The target is a bacterial DUF2493 domain-containing protein.

Target sequence: MPARVIVAGSRSFNDGAHLAWSLDRLLARLDQETIILSGGARGADTLGERYAVDRGLSLMREPADWDRYGRAAGMIRNQHMSFLASHLVAFWDGTSPGTRAMIEIARNDRLQVRVVPT

Starting nanobody, numbered sequentially along the chain like the target: QVQLVETGGGLVQAGGSLRLSCAASGSISRFAGMGWFRQAPGKEREFVATIFTLVGATYYADSVKGRFTISRDNGKNMVYLQMHSLKPEDTAIYYCAASRSPDKDTPEKFLYWGQGTQVTVSS

Structure prediction before any mutation:
């Protein structure tokens, strides 16, 4: 089974080289085919999508269904990504509440979680 | 193995109240959502209410909004359906259901089901 890796992080994170360096090291250790999962937000999510394209990796985008779920759609989408995934790599400044919530969801689902300080 | 057991069904007069309980034999933290569906004779199973376990969001069928409330007690591995202002058309077998993939109302996404409990509302 391929590894399914959520790439998430702060909206202010803009260091694509740092992200690429971190993911290259982390994915090399997996010794598996890798699929990148993205929630589609700006910042780390978008850089993770670009990383997937640049490396020829499969990419899954999980859009939130605002019509179906309303205000909770983003968090329900994050819960769905966690259900689908095996790993989370979070680029987190230590303060973003959205990234904290994604980390907590992933830990509750027993994903392998790597937090990259930014 | 996960088992879901409903209790609290019975006979009630129109306008009355009833509280259904669903006990899970294992940890409910493993589920993305839990909820209630119902099936009247000769009809398809229909969505009633769902609560998402981590997010806490609740969703209701239009026919029950304002009358029914879903809640959960994580410590007791319980989900509840409080029903008020009951109508004869609420008469059905009520099923507790759980999903690992988050979905509010698609029965095919709920892989775990209780045996059902009968609710009968007399006029």
């Amino acid at each position: 089974m391929p590894a399914r890796v959520i790439v998430a992080g702060s909206r202010s994170f803009n260091d694509g080289a740092h992200l690429a360096w971190s993911l290259d090291r982390l994915l090399a250790r997996l010794d598996q085919e890798t699929i990148i999962l993205s929630g589609g937000a700006r910042g780390a999510d978008t850089l993770g999508e670009r990383y997937a394209v640049d490396r020829g990796l499969s990419l899954m985008r999980e859009p939130a269904d605002w019509d179906r779920y309303g205000r909770a759609a983003g968090m329900i989408r994050n819960q769905h990504m966690s259900f689908l995934a095996s790993h989370l790599v979070a680029f987190w400044d230590g303060t973003s509440p959205g990234t904290r919530a994604m980390i907590e969801i992933a830990r509750n689902d027993r994903l392998q979680v790597r937090v990259v300080p930014t | 193995q996960v088992q879901l057991v409903e209790t609290g069904g019975g006979l009630v007069q129109a306008g009355g109240s009833l509280r259904l309980s669903c006990a899970a034999s294992g940890s409910i933290s493993r589920f993305a959502g839990m909820g209630w569906f119902r099936q009247a004779p000769g009809k398809e199973r229909e969505f009633v209410a769902t609560i998402f376990t981590l997010v806490g969001a609740t969703y209701y069928a239009d026919s029950v909004k304002g009358r029914f409330t879903i809640s959960r007690d994580n410590g007791k591995n319980m989900v509840y359906l409080q029903m008020h202002s009951l109508k004869p058309e609420d008469t059905a077998i009520y099923y507790c259901a759980a999903s690992r993939s988050p979905d509010k109302d698609t029965p095919e996404k709920f892989l775990y089901w209780g045996q059902g409990t009968q609710v009968t509302v007399s006029s």

The structures here are computed, and every verdict on binding is a prediction rather than a measurement.

Q: The first candidate is Y59N/S101D/D103H. In the binder's CDR2, Y59 lies against target Y69 and I76 and hydrogen-bonds to the Y69 backbone. In CDR3, S101 touches target F83, and D103 forms a salt bridge with target R68. What happens when all three change?

A: The candidate is predicted to bind far worse, so the starting design remains the incumbent, the best so far. No reliable binding arrangement emerges. Losing an aromatic contact, putting a charge beside a hydrophobic ring and removing a salt bridge could each hurt, but their effects cannot be separated.

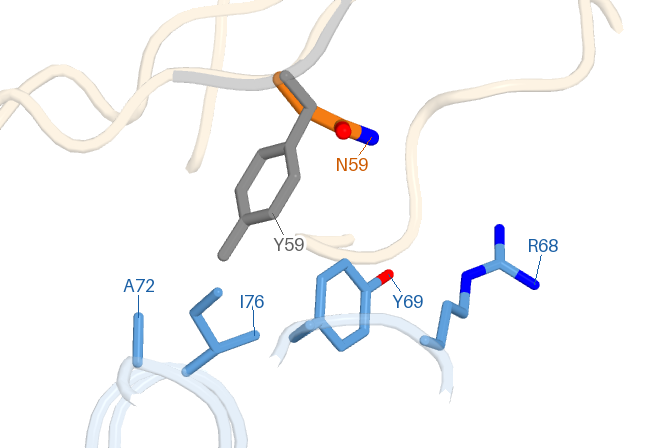
Y59N, overlaid on the starting pose, near target R68, Y69, A72 and I76, with the old side chain gray, the new one orange and target residues blue. These views use one predicted model apiece and draw its polar contacts as dashes; the text counts only contacts that most of the models share.

Q: T106, in CDR3, hydrogen-bonds to target R68. What does T106R do?

A: Predicted binding improves, and this becomes the incumbent. The contacts do not readily explain why, since R106 puts a positive charge near target R68. Binder S101 and D103 gain hydrogen bonds to target H80 and Y69 respectively, while P102 leaves H80, so a shift in the loop may be responsible.

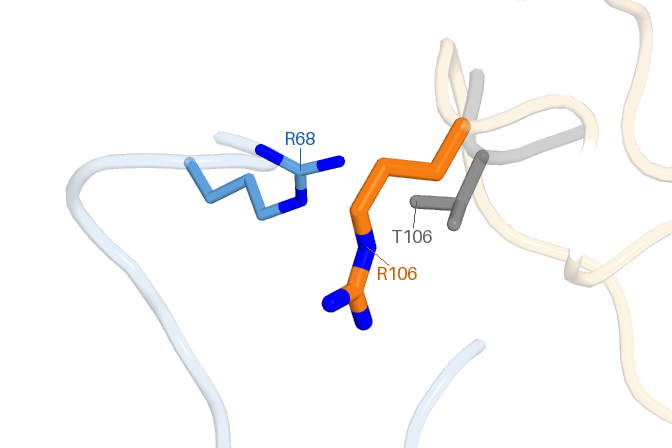
T106R beside target R68.

Q: The small A32, in CDR1, touches only target Q79. How does A32L compare?

A: It is predicted to bind better and is carried forward. L32 reaches target I76, Q79, H80 and F83, probably filling space along this helix that alanine leaves empty. CDR3 adjusts too: P102 returns to H80 and gains a backbone hydrogen bond to target Y69. Binder S101 gives up its hold on H80 and F83, and Y59 its contact with I76.

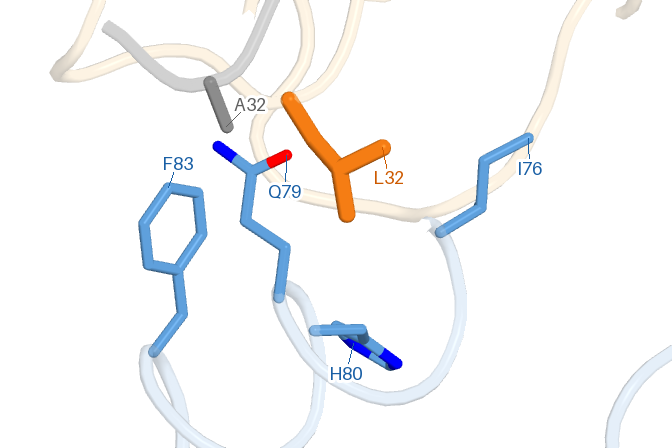
A32L with target I76, Q79, H80 and F83.

Q: Next is I28L/M34I/K104Y. I28 and M34, in CDR1, have no lasting contact with the target. K104, in CDR3, rests on target Y69 and hydrogen-bonds to it through the backbone, with its charge close to target R68. Where does this combination land?

A: Better predicted binding makes it the new incumbent. L28 and I34 still stay off the target, while Y104 lies against R68 and Y69 without the backbone bond. Binder F31 and T53 gain hydrogen bonds to target Q79, L54 reaches target M75, and R106 no longer crowds R68. Trading charge repulsion for an aromatic surface is a plausible reason, though the two CDR1 changes may contribute by reshaping their loop.

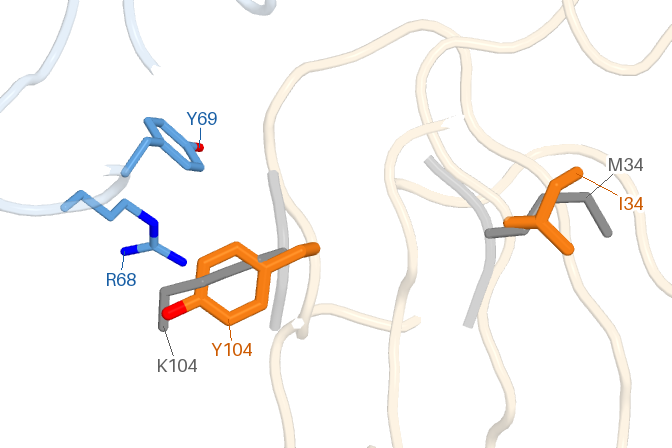
K104Y and M34I, with target R68 and Y69.

Q: F52, in CDR2, sets its ring against target Y69 and I76. What follows from F52Q?

A: Predicted binding falls sharply, and the incumbent stays. Q52 keeps I76 but loses Y69. The hydrogen bonds from binder F31 and T53 to target Q79 also go, as does the contact of L54 with target I105, and new CDR3 contacts fail to compensate. A flexible polar side chain is probably a poor match for this largely hydrophobic patch.

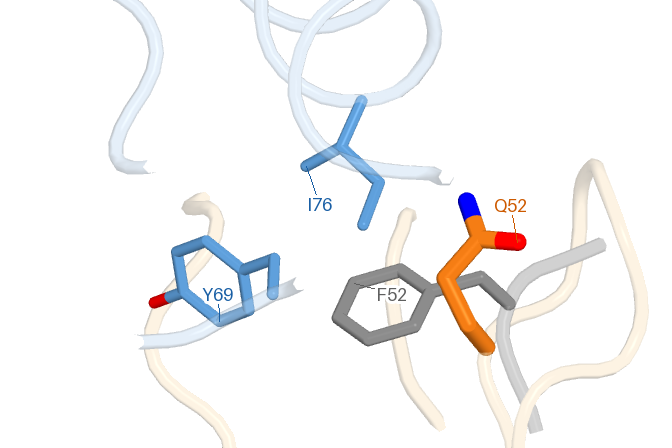
F52Q with target Y69 and I76.

Q: Consider L54I/P102Y/Y104I. L54, in CDR2, touches target M75, Q79 and I105. In CDR3, P102 meets target Y69 and H80, with a backbone hydrogen bond to Y69, and Y104 covers target R68 and Y69. What is the result?

A: This one is predicted to bind worse and is set aside. Y102 keeps the proline's contacts, adds target D65, I76 and R77, and hydrogen-bonds to the D65 backbone. I54, however, retains only Q79, and I104 only Y69. The wider reach at 102 may not repay those losses, or the loop may miss proline's rigidity.

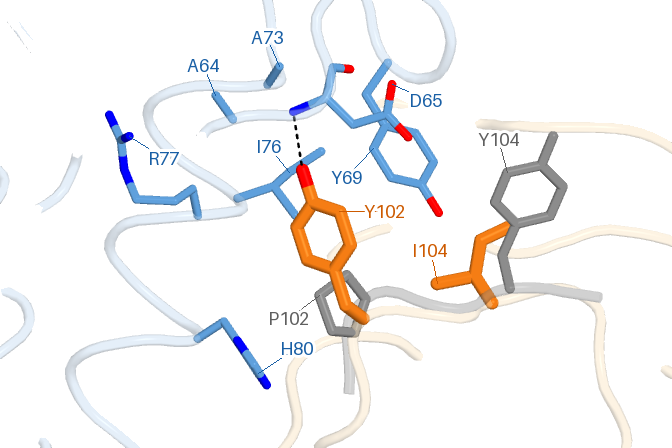
P102Y and Y104I, with target residues including D65, Y69, I76, R77 and H80.

Q: F31, in CDR1, hydrogen-bonds to target Q79 through its backbone. How does F31A fare?

A: The prediction is for worse binding, so F31 stays. A31 only grazes target Q79 and F83, and the hydrogen bond is lost, although binder P102 picks up target I76. Alanine has the same backbone atoms, so the phenyl ring probably helps hold the loop where that bond can form.

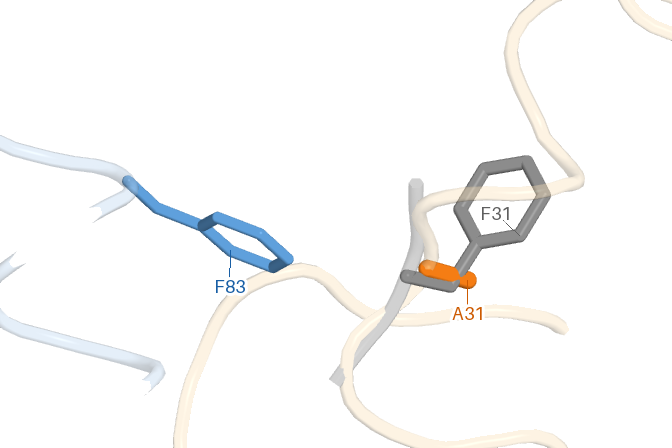
F31A near target F83.

Q: Now take Y59I/R100S/S101H. Y59 lies against target Y69 and hydrogen-bonds to its backbone. In CDR3, R100 rests on target F83, and S101 just brushes target H80. What do these changes bring?

A: They bring a large drop in predicted binding, and none is kept. I59 still touches Y69 but has no hydroxyl for the hydrogen bond. S100 still meets F83, and H101 remains marginal. Binder T53 also loses its bond to target Q79, and L54 its contact with target M75. The missing hydroxyl is one suspect, but no change is isolated.

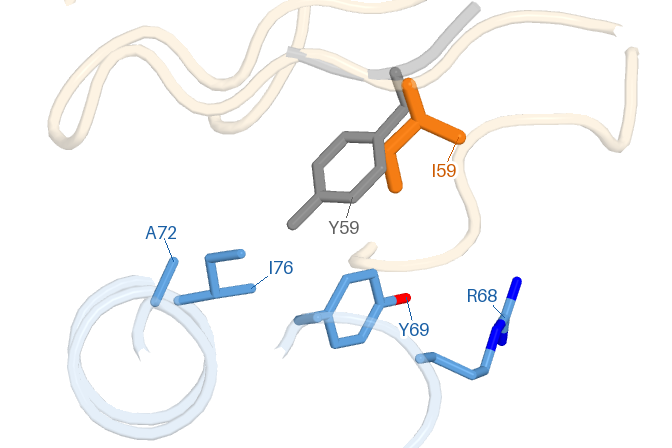
Y59I with target R68, Y69, A72 and I76.

Q: L54 spans target M75, Q79 and I105. What about the shorter side chain of L54V?

A: Predicted binding is about the same, and the incumbent keeps its place. V54 touches only Q79, and binder L32 loses target F83. The contacts with M75 and I105 therefore seem to add little. This also suggests that L54I, which shed the same contacts, was not the main problem in L54I/P102Y/Y104I.

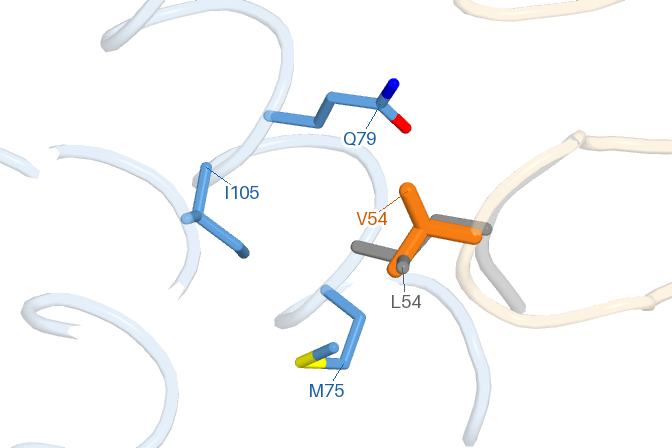
L54V with target M75, Q79 and I105.

Q: Y59 offers target Y69 both a ring to rest against and a hydrogen bond to its backbone. How does Y59S perform?

A: It is predicted to bind worse and is dropped. S59 makes no consistent contact, and binder L54 slips off target M75. Serine has a hydroxyl but is presumably too short to deliver it. Together with the asparagine and isoleucine candidates, this points to a need for tyrosine's reach and its hydroxyl together.

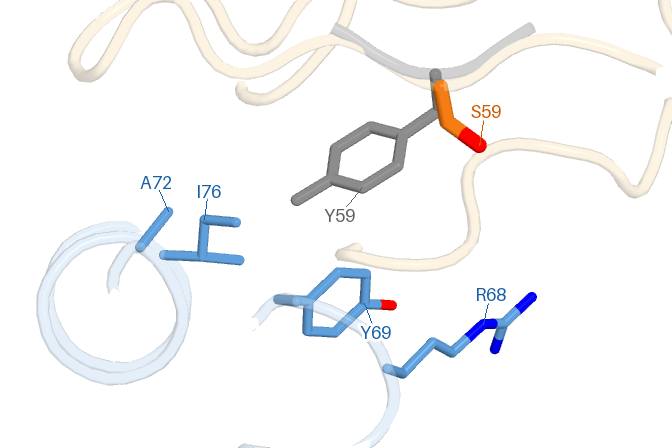
Y59S with target R68, Y69, A72 and I76.

Q: Next comes L32Y/R100Q/P102L. L32 touches target I76, Q79, H80 and F83, R100 leans on F83, and P102 sits against target Y69 and H80. What happens?

A: Far worse binding is predicted, leaving the incumbent unchanged. Y32 hydrogen-bonds to H80 and keeps F83, but loses I76 and Q79. Q100 comes away from the target, and L102 keeps H80 and the backbone bond to Y69 but no longer rests on that residue. Binder R30 gains a hold on F83, while T53, L54 and V55 in CDR2 each lose contact with part of the target. The larger ring at 32 may tilt the binder, though the other changes could share the blame.

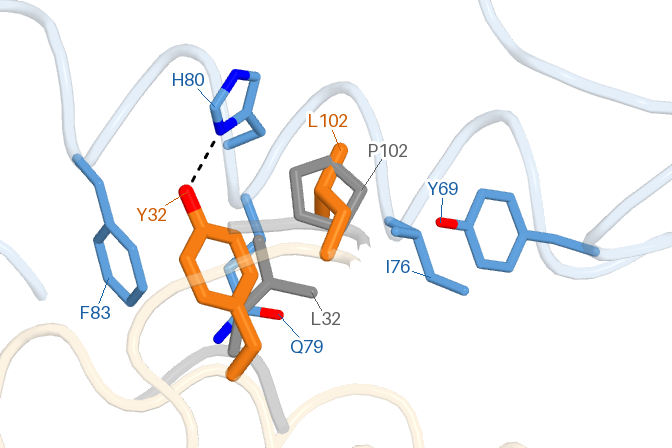
L32Y and P102L with target Y69, I76, Q79, H80 and F83.

Q: R30, in CDR1, makes only glancing contact with target F83. What is the effect of R30K?

A: The prediction hardly moves, and R30 is retained. K30 skims F83 in the same way. One long positive side chain replaces another at the edge of the interface, where the difference probably matters little.

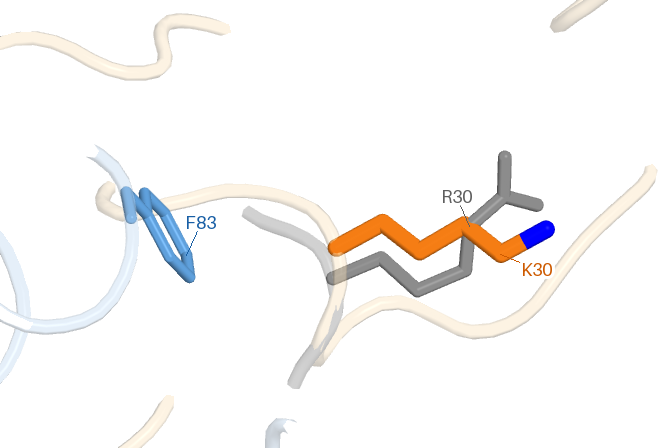
R30K near target F83.

Q: In F31G/R100L/P102A, the residues replaced are F31, whose backbone bonds to target Q79, R100, which lies on target F83, and P102, which meets target Y69 and H80. How does this candidate do?

A: It is predicted to bind far worse and goes no further. The model finds no dependable placement for it, so there are no new contacts to read. Adding glycine and removing proline could loosen both CDR1 and CDR3, and the earlier F31A result suggests that losing the ring is part of the cost.

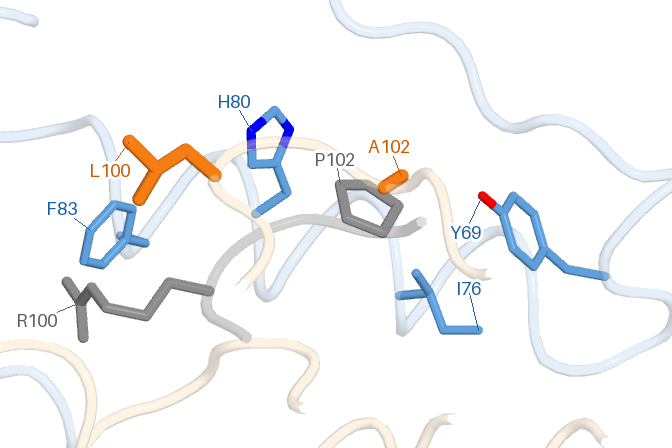
P102A and R100L with target Y69, I76, H80 and F83.

Q: L32 sits among target I76, Q79, H80 and F83. What does L32V, one carbon smaller, do?

A: Predicted binding becomes far worse, so leucine stays. V32 keeps Q79, H80 and F83 but misses I76, while binder S101 settles against H80. Alanine and tyrosine at 32 also missed I76, which suggests that leucine's length and shape suit this spot. Even so, the drop is large for so small a visible difference.

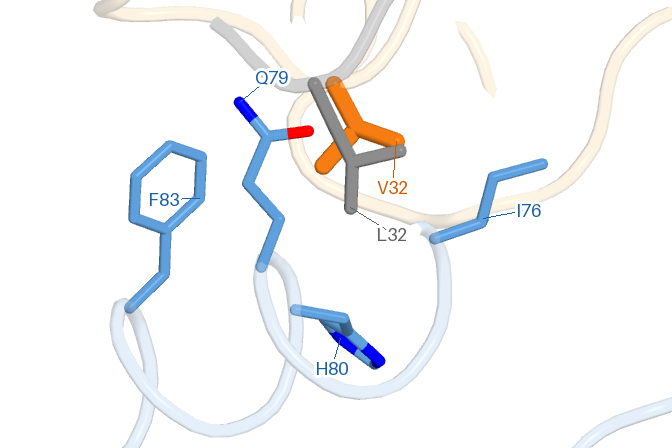
L32V with target I76, Q79, H80 and F83.

Q: P102M/Y104W/D105G lies wholly in CDR3. P102 touches target Y69 and H80, Y104 lies on target R68 and Y69, and D105 forms a salt bridge with R68. What is the outcome?

A: The candidate is predicted to bind worse, and the incumbent holds. M102 keeps H80 and the backbone bond to Y69, but trades resting on Y69 for target I76 and R77. W104 covers the same residues as tyrosine, while G105 leaves the target. The lost salt bridge and a floppier loop are likely costs, though neither is tested alone.

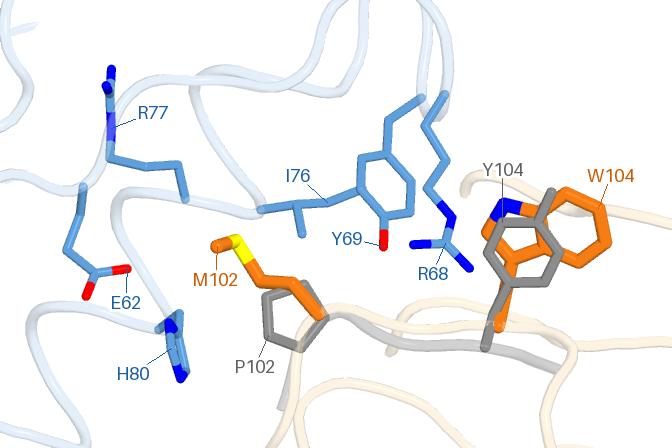
P102M and Y104W with target E62, R68, Y69, I76, R77 and H80.

Q: F52 lies against target Y69 and I76. How does F52W, with its larger ring system, compare?

A: A steep fall in predicted binding rules it out. W52 still touches both residues, and only the contact between binder L54 and target M75 disappears, so the contacts hardly account for the fall. Since glutamine also fares badly, the site probably needs phenylalanine's particular size as well as its nonpolar ring.

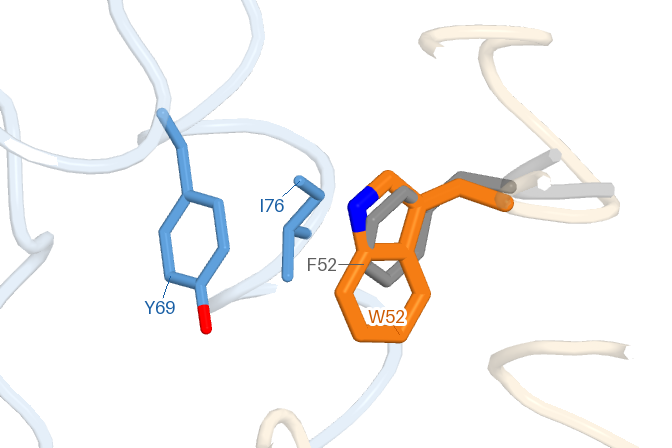
F52W with target Y69 and I76.

Q: Consider R30M/A57D/Y104W. R30 skims target F83, A57 in CDR2 skims target A72, and Y104 rests on target R68 and Y69. What comes of these changes?

A: Binding is predicted to be worse, and they are not adopted. M30 and D57 remain peripheral, and W104 keeps tyrosine's partners. Yet binder Y59 loses its hydrogen bond to the Y69 backbone, and L54 loses target M75. The new charge at 57 may disturb CDR2, or the bulkier ring at 104 may shift the fit around Y69.

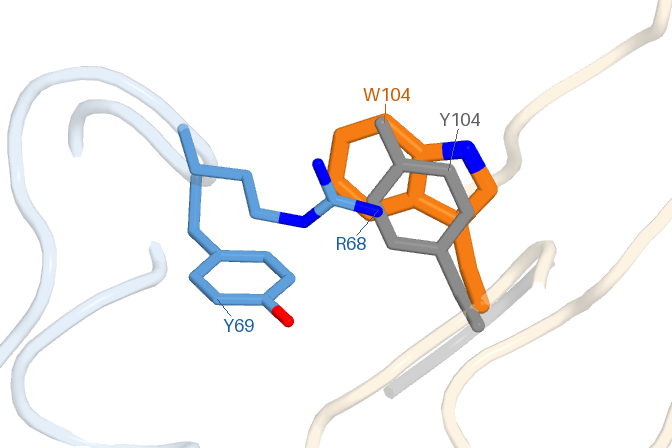
Y104W with target R68 and Y69.

The best design overall carries I28L/A32L/M34I/K104Y/T106R. It is predicted to bind far better than the start, with a confidently modelled interface.

Final sequence: QVQLVETGGGLVQAGGSLRLSCAASGSLSRFLGIGWFRQAPGKEREFVATIFTLVGATYYADSVKGRFTISRDNGKNMVYLQMHSLKPEDTAIYYCAASRSPDYDRPEKFLYWGQGTQVTVSS

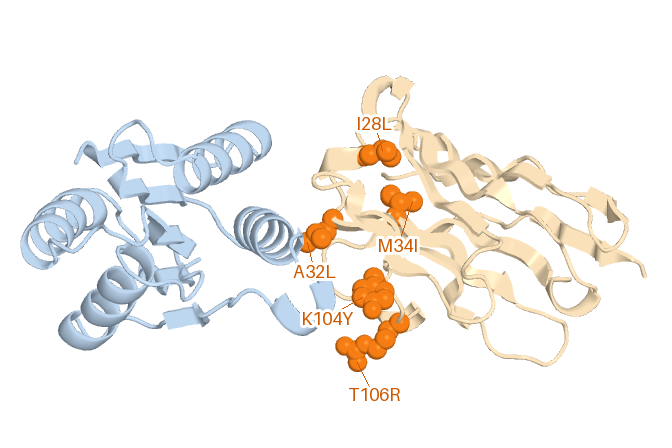
The final complex, with the target pale blue, the binder pale orange and the side chains that differ from the start as orange spheres.

So what does this target want from a binder? The predictions favor a close, largely hydrophobic fit along its helical surface from R68 to F83. The clearest preferences are leucine at binder position 32, reaching target I76, Q79, H80 and F83, phenylalanine at 52 against Y69 and I76, and tyrosine at 59 bonding to the Y69 backbone. F31 appears to support a backbone hydrogen bond to target Q79, which T53 also engages.

In CDR3, the favored arrangement has R100 on target F83, P102 against Y69 and H80, Y104 on R68 and Y69, and D105 pairing with R68, although these were only ever changed in groups. R106 is favored over threonine for reasons that remain unclear. There is room for valine at 54 and lysine at 30.

The predictions argue against shrinking binder positions 31, 32 or 59, against a polar or bulkier residue at 52, and, less firmly, against replacing P102 or giving up the salt bridge to target R68.